# Designing a nanobody against a Roadblock/LAMTOR2 domain protein

The target is the Roadblock/LAMTOR2 domain-containing protein from Nitrososphaera sp.

Target sequence: MDLVTREYESLCEGVAGLAPSIIVSAVLSRGKVLASRVRPGIFIPEGKALDKILLQLDLLVGIPRTNEKAFGKVGYVVVNHGSGDHILFPLEGGHVMVVSVAGPYTHQLIQNVQRAIQDVAVRTGQSRS

Starting nanobody, numbered sequentially from its first residue: QVQLQESGGGLVQAGGSLRLSCAASGTLDDLYVIGWYRQAPGKQREWVAGISSRGTAKYADFVKGRFTISRDNAKNTVFLQMNSLKPEDTAVYYCNRILPFNPRAPGPWGKGTQVTVSS

Modelled complex:
Amino acid sequence: MDLVTREYESLCEGVAGLAPSIIVSAVLSRGKVLASRVRPGIFIPEGKALDKILLQLDLLVGIPRTNEKAFGKVGYVVVNHGSGDHILFPLEGGHVMVVSVAGPYTHQLIQNVQRAIQDVAVRTGQSRS
Amino acid sequence: QVQLQESGGGLVQAGGSLRLSCAASGTLDDLYVIGWYRQAPGKQREWVAGISSRGTAKYADFVKGRFTISRDNAKNTVFLQMNSLKPEDTAVYYCNRILPFNPRAPGPWGKGTQVTVSS
């Protein structure tokens, strides 16, 4: 396991602890899970259903990134569902962090996650100005 | 909408076993997860175990290997095999659908099935 993967596992663990409403934190790469933390008792879809969802989440970040020349870097994407939110954060290397939230949160949570992501980017040498 | 019916509860001595059934009416898709919950007098309802349509099972920490959840898709039924029962397992047991990415079952709740474990 390389340094980046180990840092993503630590990131998922740390993000899961930021608020009681966070039920899943995961890092995705091209529709596959690189690291994740799922709260006990939370189920995620399996098999082809999961594959489809992972690709959809990747696209939800990837599509608006094609407009970054015009609008700047994508900070985050929120998908609001009746059961809760998926908050998607672009990472370096085309990876995506997903934070699934089933309860109240404020913008401060988003800022705390972004800070944690930036810290990983610095530690792994992926964030050069 | 799936309707769920609990059965199989009863009185048993400590160390004994019971098997609970959760029979579903209606068609369940491949995203469904069925879970068991319990509520002891004076306590909040708590999750016990769940099983996905593909057979992936998860358990609350207090189960500690004593319970096994299983499913029979042909009978549209989920079972909770409860072994090595303790008096603190005494509760009304409920089953409900667990939605993906959701910490709470949505309700409505059935009448449940009473499990009483005597010391």
């Amino acid at each position: 396991m390389d340094l980046v993967t180990r840092e993503y596992e630590s990131l998922c663990e740390g993000v899961a602890g930021l608020a009681p409403s966070i039920i899943v934190s995961a890092v995705l790469s091209r529709g596959k899970v690189l690291a994740s933390r799922v709260r006990p008792g939370i189920f995620i879809p399996e098999g082809k259903a999961l594959d489809k969802i992972l690709l959809q989440l990747d696209l939800l970040v990837g599509i608006p990134r094609t407009n970054e020349k015009a609008f700047g870097k994508v900070g985050y994407v929120v998908v609001n569902h009746g059961s809760g939110d998926h908050i998607l954060f672009p990472l370096e290397g085309g990876h995506v962090m997903v934070v699934s939230v089933a309860g109240p949160y404020t913008h401060q949570l988003i800022q705390n996650v972004q800070r944690a992501i930036q810290d990983v980017a610095v530690r792994t040498g992926q964030s050069r100005s | 909408q799936v309707q769920l019916q609990e059965s199989g509860g009863g009185l048993v001595q400590a160390g004994g076993s019971l098997r609970l059934s959760c029979a579903a009416s209606g068609t369940l898709d491949d995203l469904y997860v069925i879970g068991w919950y319990r509520q002891a007098p004076g306590k909040q309802r708590e999750w016990v175990a769940g099983i996905s349509s593909r057979g992936t099972a998860k358990y609350a920490d207090f189960v500690k290997g004593r319970f096994t959840i299983s499913r029979d898709n042909a009978k549209n039924t989920v079972f909770l095999q409860m072994n090595s029962l303790k008096p603190e397992d005494t509760a009304v047991y409920y089953c409900n659908r667990i939605l993906p990415f959701n910490p709470r079952a949505p309700g409505p709740w059935g009448k449940g099935t009473q499990v009483t474990v005597s010391s």

Every structure and every binding verdict here is computed, not measured in a lab.

## G50D, S52L and T56R

The first mutant changes three CDR2 residues. In the starting design, S52 and T56 each hydrogen-bond to the target's E46, while G50 only grazes the target's F43. The swaps bring in an acid at 50, a greasy side chain at 52 and a long positive one at 56.

The predicted effect of the trio on binding, judged against the starting design, is a reduction, so none of the swaps is kept. R56 does form a salt bridge with E46, and L52 now rests on F43. But D50 has no lasting contact, and neighboring binder residues lose theirs: W47 with G41, R54 with E46, and the K58 side chain's hydrogen bond to the backbone of I42. One likely factor is that leucine, being nonpolar, cannot replace the serine's hydrogen bond to E46.

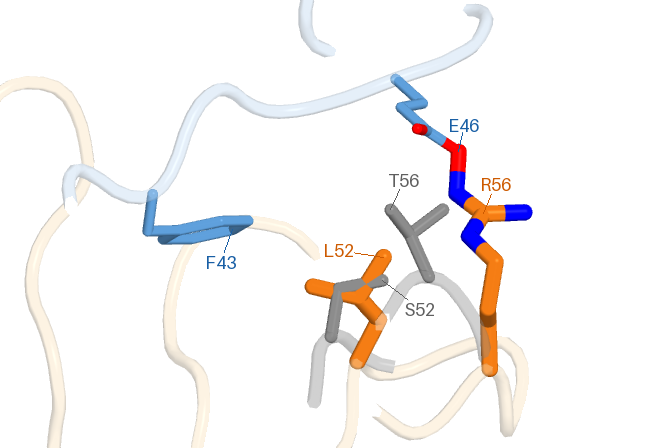
Close-up of S52L and T56R beside the target's F43 and E46, with old side chains in gray, new ones in orange and target residues in blue. The close-ups each come from a single predicted structure, whose polar contacts are dashed; a bond that most other predictions lack is treated as absent in the text.

## V33A, S52T and P100F

This mutant again starts from the original design and touches three loops. V33, in CDR1, lies against the target's F43. S52, in CDR2, hydrogen-bonds to E46. P100, in CDR3, sits against P45.

The mutant's predicted grip on the target is tighter than before, and all three swaps carry forward. A33 still meets F43 despite being smaller. T52 keeps the hydrogen bond to E46 and adds packing against both E46 and F43. F100 reaches F43 and I44 as well as P45, and W47 gains contact with F43. The broad aromatic ring at 100 probably helps by covering more of this hydrophobic patch, though the three swaps were not tested apart.

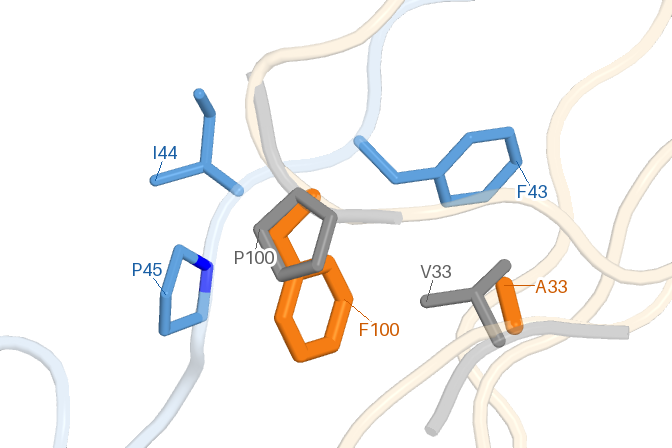
Close-up of P100F and V33A with the target's F43, I44 and P45.

## T56R, F100L and P103A

T56R returns, now alongside two CDR3 swaps. In the best design so far, T56 hydrogen-bonds to the target's E46, F100 covers F43, I44 and P45, and P103 lies against I42 and A102.

What this combination does to predicted binding is weaken it greatly, so the best design so far stands. Several contacts look sound on paper: R56 forms its salt bridge with E46, L100 touches the same three residues as F100 did, and the N102 side chain gains a hydrogen bond to the backbone of S83. However, A103 loses its hold on I42 and A102, and W47 loses G41. Alanine's smaller surface may explain part of the drop, but the individual shares can't be separated.

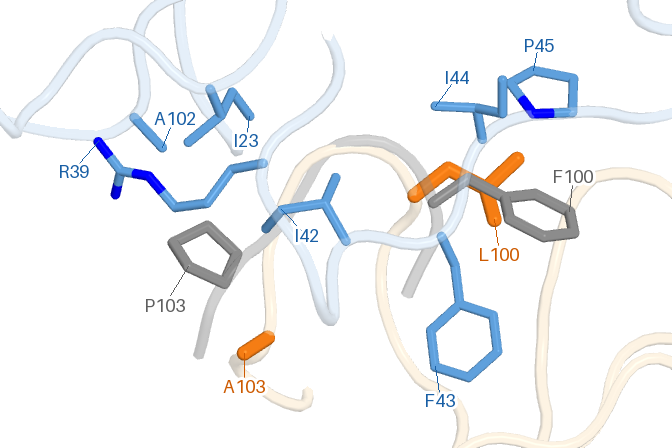
Close-up of F100L and P103A with the target's I23, R39, I42, F43, I44, P45 and A102.

## L31D, T52S and K58N

L31, in CDR1, has no lasting contact with the target. T52 packs on F43 and E46 and hydrogen-bonds to E46. The side chain of K58, also in CDR2, hydrogen-bonds to the backbone of I42 and lies along F43. The mutant puts an acid at 31, trims 52 back to serine and shortens 58 to asparagine.

The effect of these swaps on binding, judged against the best design so far, is predicted to be a large reduction, and all three are dropped. The prediction no longer settles on a trustworthy binding arrangement, so there are no new contacts to read. Asparagine is shorter than lysine and uncharged, which may cost the anchor at I42, but any of the three could be involved.

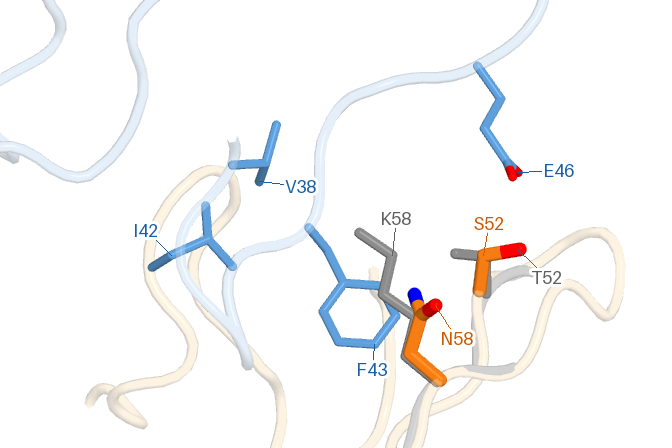
K58N and T52S laid onto the earlier design's pose, with the target's V38, I42, F43 and E46.

## I51F, T52K and F100V

I51, in CDR2, makes only slight contact with the target's F43. Its neighbor T52 engages F43 and E46, and F100 covers F43, I44 and P45. Here 51 becomes larger, 52 becomes charged and 100 becomes smaller.

This mutant's predicted grip on the target is far looser than before, and the best design so far is unchanged. Again the model offers no dependable placement. Valine has much less surface than phenylalanine, so a poorly covered hydrophobic patch is one plausible cause. The lysine at 52, although opposite in charge to E46, does not rescue the combination.

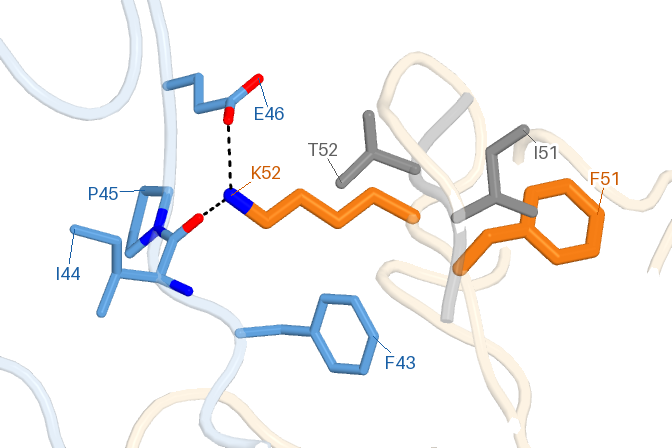
Close-up of T52K and I51F with the target's F43, I44, P45 and E46.

## G107D

This single swap is near the end of CDR3, where G107 has no lasting contact with the target. Aspartate adds a side chain and a negative charge.

What G107D does to predicted binding is strengthen it, and D107 joins the best design so far. Yet D107 doesn't touch the target steadily either. The contacts don't explain the gain; an indirect effect on the nanobody itself is possible, but nothing here shows one.

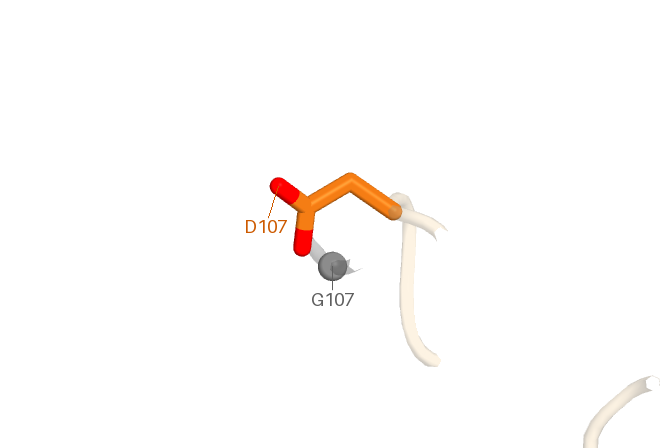
Close-up of G107D, where no target residue is close enough to be drawn.

## T52N

Now position 52 is tested alone. T52 packs on the target's F43 and E46 and hydrogen-bonds to E46. Asparagine is also polar, but carries an amide in place of threonine's hydroxyl and methyl.

The effect of T52N on binding, judged against the best design so far, is predicted to be a large reduction, so T52 stays. N52 keeps the hydrogen bond to E46 and the contact with F43, but no longer packs on E46. Around it, T56 loses its hydrogen bond to E46, W47 loses F43, and F101 trades P45 for I23. A hydrogen bond at 52 is evidently not enough in this model; threonine's mix of a small nonpolar group and a polar one seems to suit the spot better.

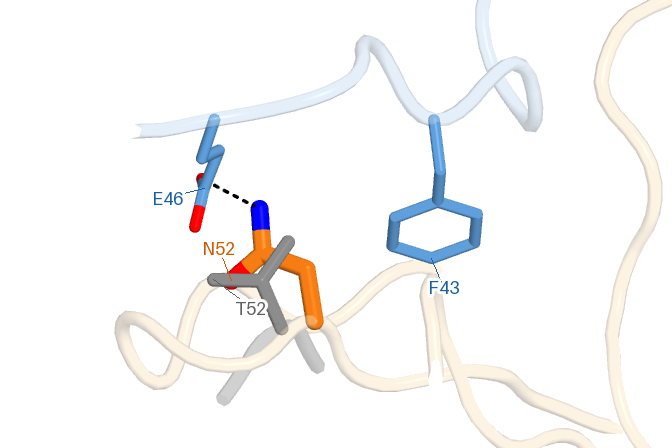
Close-up of T52N with the target's F43 and E46.

## T52N, T56R and F100K

T52N is tried again with two partners. T56 hydrogen-bonds to the target's E46, and F100 packs against F43, I44 and P45. The mutant places positive charges at both 56 and 100.

The mutant's predicted grip on the target is far looser than before, and none of its swaps is adopted. No reliable pose emerges. T52N is already predicted to be harmful by itself, so the other two can't be judged cleanly. Still, a charged lysine is a poor chemical match for the hydrophobic surroundings of F100 and may add to the loss.

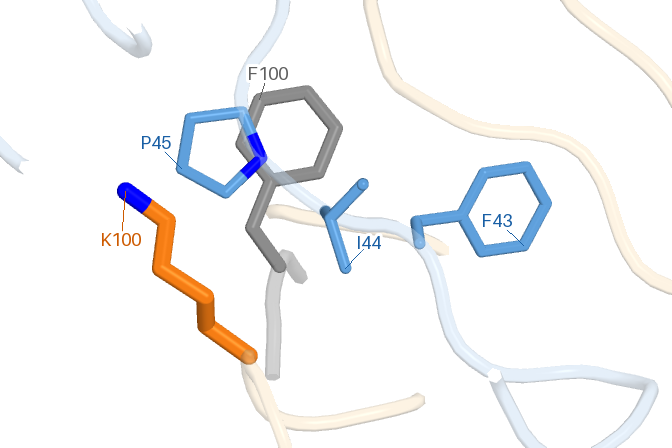
Close-up of F100K with the target's F43, I44 and P45.

## A33Y, R54Q and F101M

A33 touches the target's F43, and R54, in CDR2, packs on E46. F101, in CDR3, is buried against V24, I44, P45 and H86, and its backbone hydrogen-bonds with the backbone of F43.

What this trio does to predicted binding is weaken it greatly, and the best design so far keeps its original residues. Y33 still meets F43 and Q54 still meets E46. The larger change is at 101: methionine shifts to I23, G84, D85 and H86, and the backbone link to F43 disappears. I98 also loses F43, and P103 loses A102. Methionine is hydrophobic but has no aromatic ring, which may make it a weaker anchor, though the other two swaps may contribute.

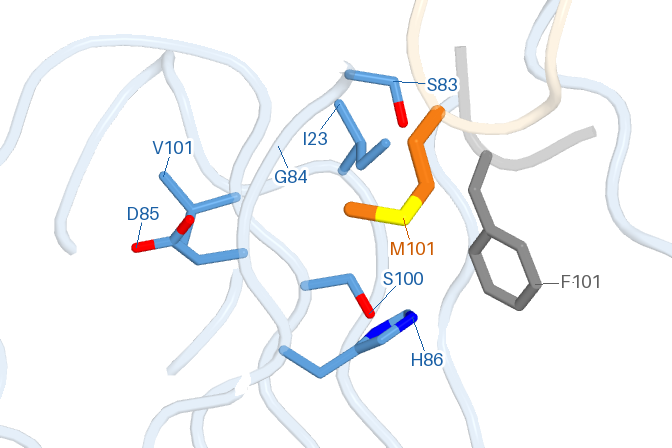
Close-up of F101M with the target's I23, S83, G84, D85, H86, S100 and V101.

## N102D

N102 is next to F101 in CDR3 and makes light contact with the target's I23, I42 and S83. Aspartate is nearly the same size but negatively charged.

The effect of N102D on binding, judged against the best design so far, is predicted to be a reduction, so N102 remains. D102 has no steady contact. Since the contacts given up were slight, the added charge is the likelier problem.

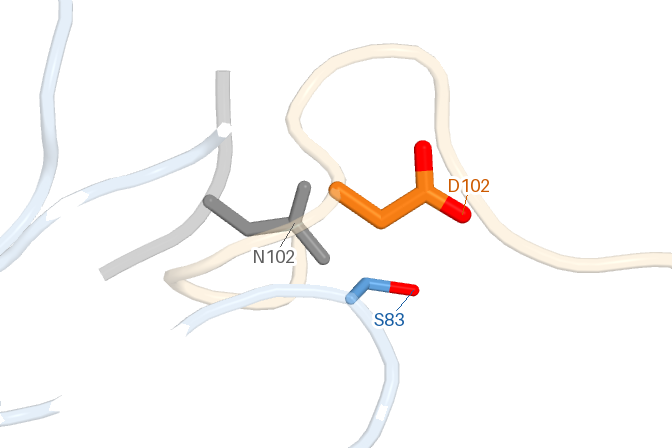
Close-up of N102D with the target's S83.

## R54K, K58Y and L99I

R54 packs on the target's E46. K58 lies along F43, and its side chain hydrogen-bonds to the backbone of I42. L99, in CDR3, only brushes F43. The swaps keep the positive charge at 54, replace it with an aromatic ring at 58 and make a subtle change of shape at 99.

The mutant's predicted grip on the target is far looser than before, and all three swaps are set aside. The model can't place the mutant with confidence. Tyrosine lacks lysine's flexible, charged chain, so losing the link to I42 is one possible cause, but the combination doesn't isolate it.

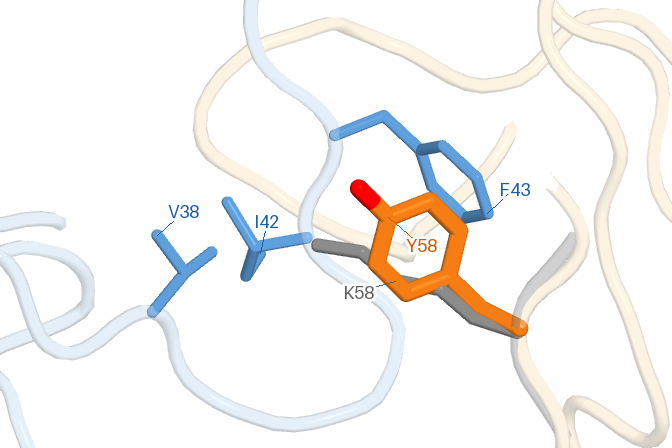
K58Y laid onto the earlier design's pose, with the target's V38, I42 and F43.

## F101R

F101 is tested alone. It packs on the target's V24, I44, P45 and H86 and shares a backbone hydrogen bond with F43. Arginine replaces the ring with a long, charged side chain.

What F101R does to predicted binding is weaken it greatly, and F101 is retained. The binding arrangement becomes uncertain, so no replacement contacts can be trusted. The likely reason is that a positive charge fits badly where an aromatic side chain was packed among largely hydrophobic neighbors.

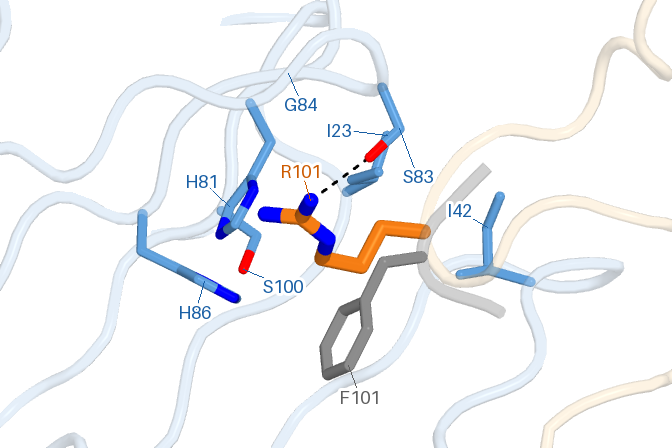
Close-up of F101R with the target's I23, I42, H81, S83, G84, H86 and S100.

## G50S, L99Y and N102G

All three residues here touch the target only lightly: G50 and L99 at F43, N102 at I23, I42 and S83. The mutant adds a small polar group at 50, an aromatic ring at 99 and removes the side chain at 102.

The effect of this trio on binding, judged against the best design so far, is predicted to be an improvement, and all three swaps are carried forward. The new residues do little directly: Y99 still only skims F43, while S50 and G102 have no lasting contact. Instead the whole pose shifts. F100 gains I23, V24 and H86, while W47, K58 and I98 give up their packing on F43. Glycine's flexibility may help the CDR3 loop resettle, but the trio doesn't show which swap matters.

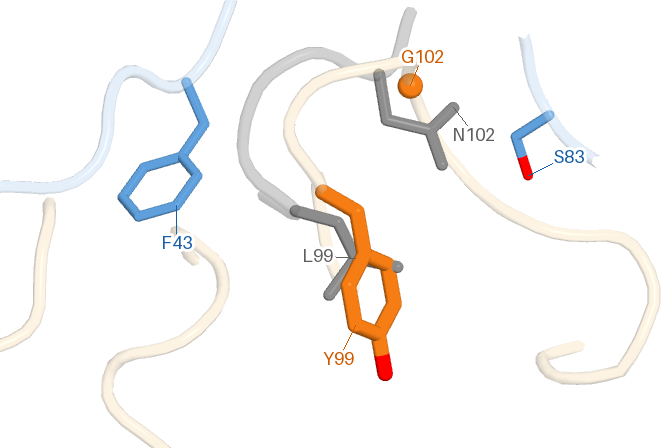
Close-up of N102G and L99Y with the target's F43 and S83.

## L28F, L31N and A105K

L28 and L31 are in CDR1; the first has no steady target contact and the second just reaches F43. A105, late in CDR3, has none. The mutant adds a ring, a polar group and a positive charge, respectively.

The mutant's predicted grip on the target is looser than before, so the best design so far is kept. Contacts at the three positions are unchanged, with N31 still grazing F43, and they don't explain the loss.

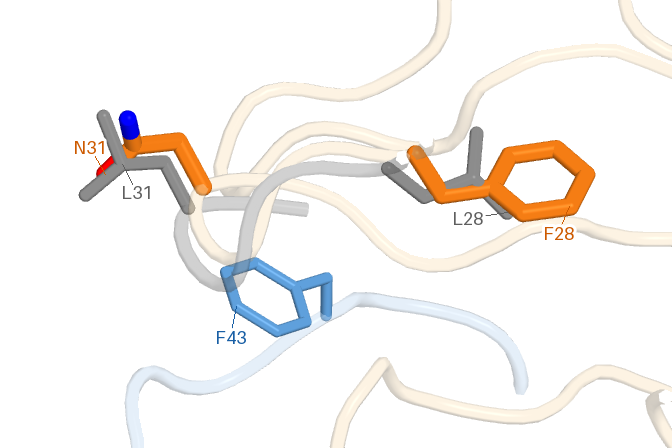
Close-up of L31N and L28F with the target's F43.

## L28F, L31N and P106T

The same CDR1 pair returns, with A105 left alone and P106 changed instead. P106 has no lasting contact with the target.

What this combination does to predicted binding is leave it about as it is, and without a gain the swaps are not adopted. The contacts are unchanged too. Set beside the previous mutant, this suggests that A105K caused the earlier loss, unless P106T is masking harm from the CDR1 pair.

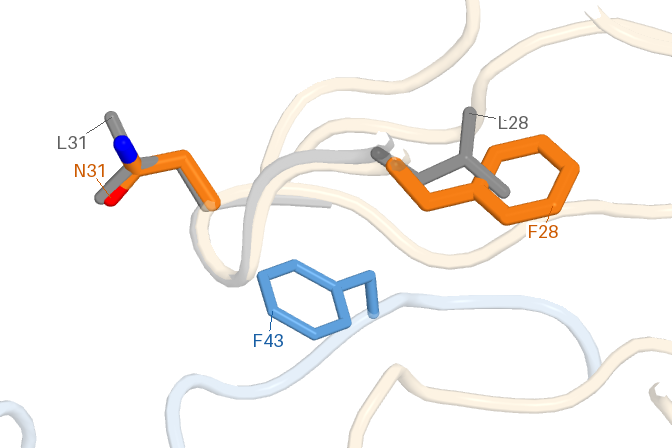
Close-up of L31N and L28F, in the mutant that also carries P106T, with the target's F43.

## L31N, A57T and A105K

L31N and A105K now appear with A57T in CDR2. L31 brushes the target's F43; A57 and A105 have no steady contact.

The effect of these swaps on binding, judged against the best design so far, is predicted to be a large reduction, and all are discarded. No confident placement remains. L31N was tolerated in the previous mutant, so suspicion falls on A57T, A105K or their combination, but the contacts offer no explanation.

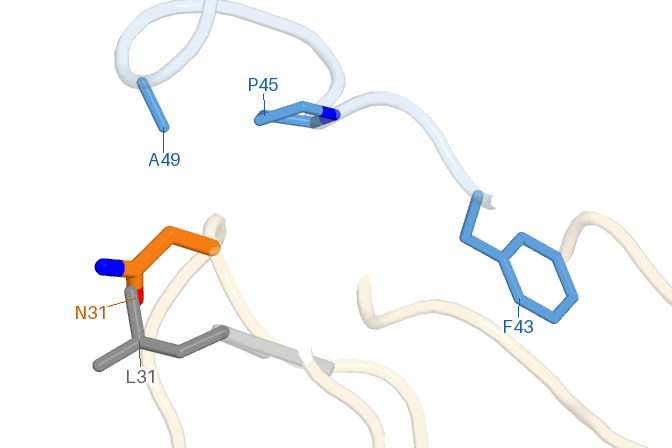
Close-up of L31N with the target's F43, P45 and A49.

## L31N, I98Y and F101Y

Since the pose shift, I98 in CDR3 only grazes the target's G41 and F43. F101 is deeply engaged with I23, H81, S83, G84, D85, H86, V101 and A102. The last two swaps enlarge 98 and add a hydroxyl to the ring at 101.

The mutant's predicted grip on the target is far looser than before, and the best design so far stands. The model finds no dependable pose. Tyrosine keeps the aromatic ring, so the added polar hydroxyl may be unwelcome in F101's crowded site, although I98Y could be equally to blame.

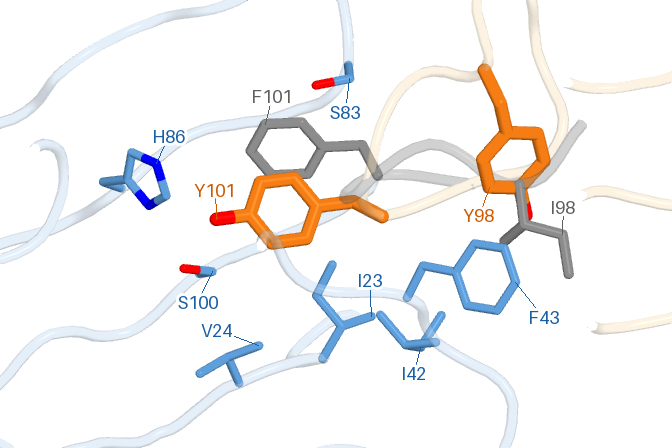
Close-up of F101Y and I98Y with the target's I23, V24, I42, F43, S83, H86 and S100.

## The final design

The overall best design carries V33A, G50S, S52T, L99Y, P100F, N102G and G107D. It is predicted to bind far better than the starting nanobody, with a confident interface.

Final nanobody: QVQLQESGGGLVQAGGSLRLSCAASGTLDDLYAIGWYRQAPGKQREWVASITSRGTAKYADFVKGRFTISRDNAKNTVFLQMNSLKPEDTAVYYCNRIYFFGPRAPDPWGKGTQVTVSS

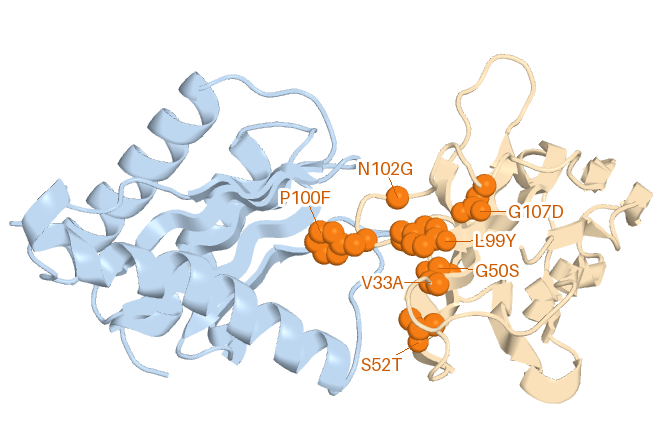
The whole final complex, with the target in pale blue, the binder in pale orange and the side chains that differ from the start as orange spheres.

## What this target wants from a binder

The predictions favor a hydrophobic CDR3 anchor beside a polar CDR2 contact. F100 and F101 carry the first. In the final model, F100 packs on the target's I23, V24, I44, H86 and S100, while F101 fills the neighboring site from I23 to A102. Both positions favor phenylalanine. Arginine at 101 is predicted to be very damaging by itself; methionine and tyrosine there, and leucine, valine and lysine at 100, appear only in losing combinations, so their individual costs are less certain.

The second region centers on the target's E46. T52 hydrogen-bonds to it while also packing on F43, and this position favors a compact side chain that is both polar and partly nonpolar. Asparagine alone is predicted to be much worse, even with its hydrogen bond intact. T56 and R54 support the same contact. An arginine at 56 can form a salt bridge with E46, but no combination containing it improves the prediction, so an attractive charge pair is no guarantee of a better binder.

Around these anchors, a small residue at 33 fits against F43, and W47 rests on P40 and G41. Keeping K58 looks prudent, since both mutants that change it fare much worse, though each has other swaps. At 102, the predictions disfavor a negative charge, while glycine belongs to a successful trio. Lysine at 105 is also suspect.

Finally, residues away from the interface still matter: G107D improves the prediction without touching the target. Contacts are a useful guide to this site, but not a complete one.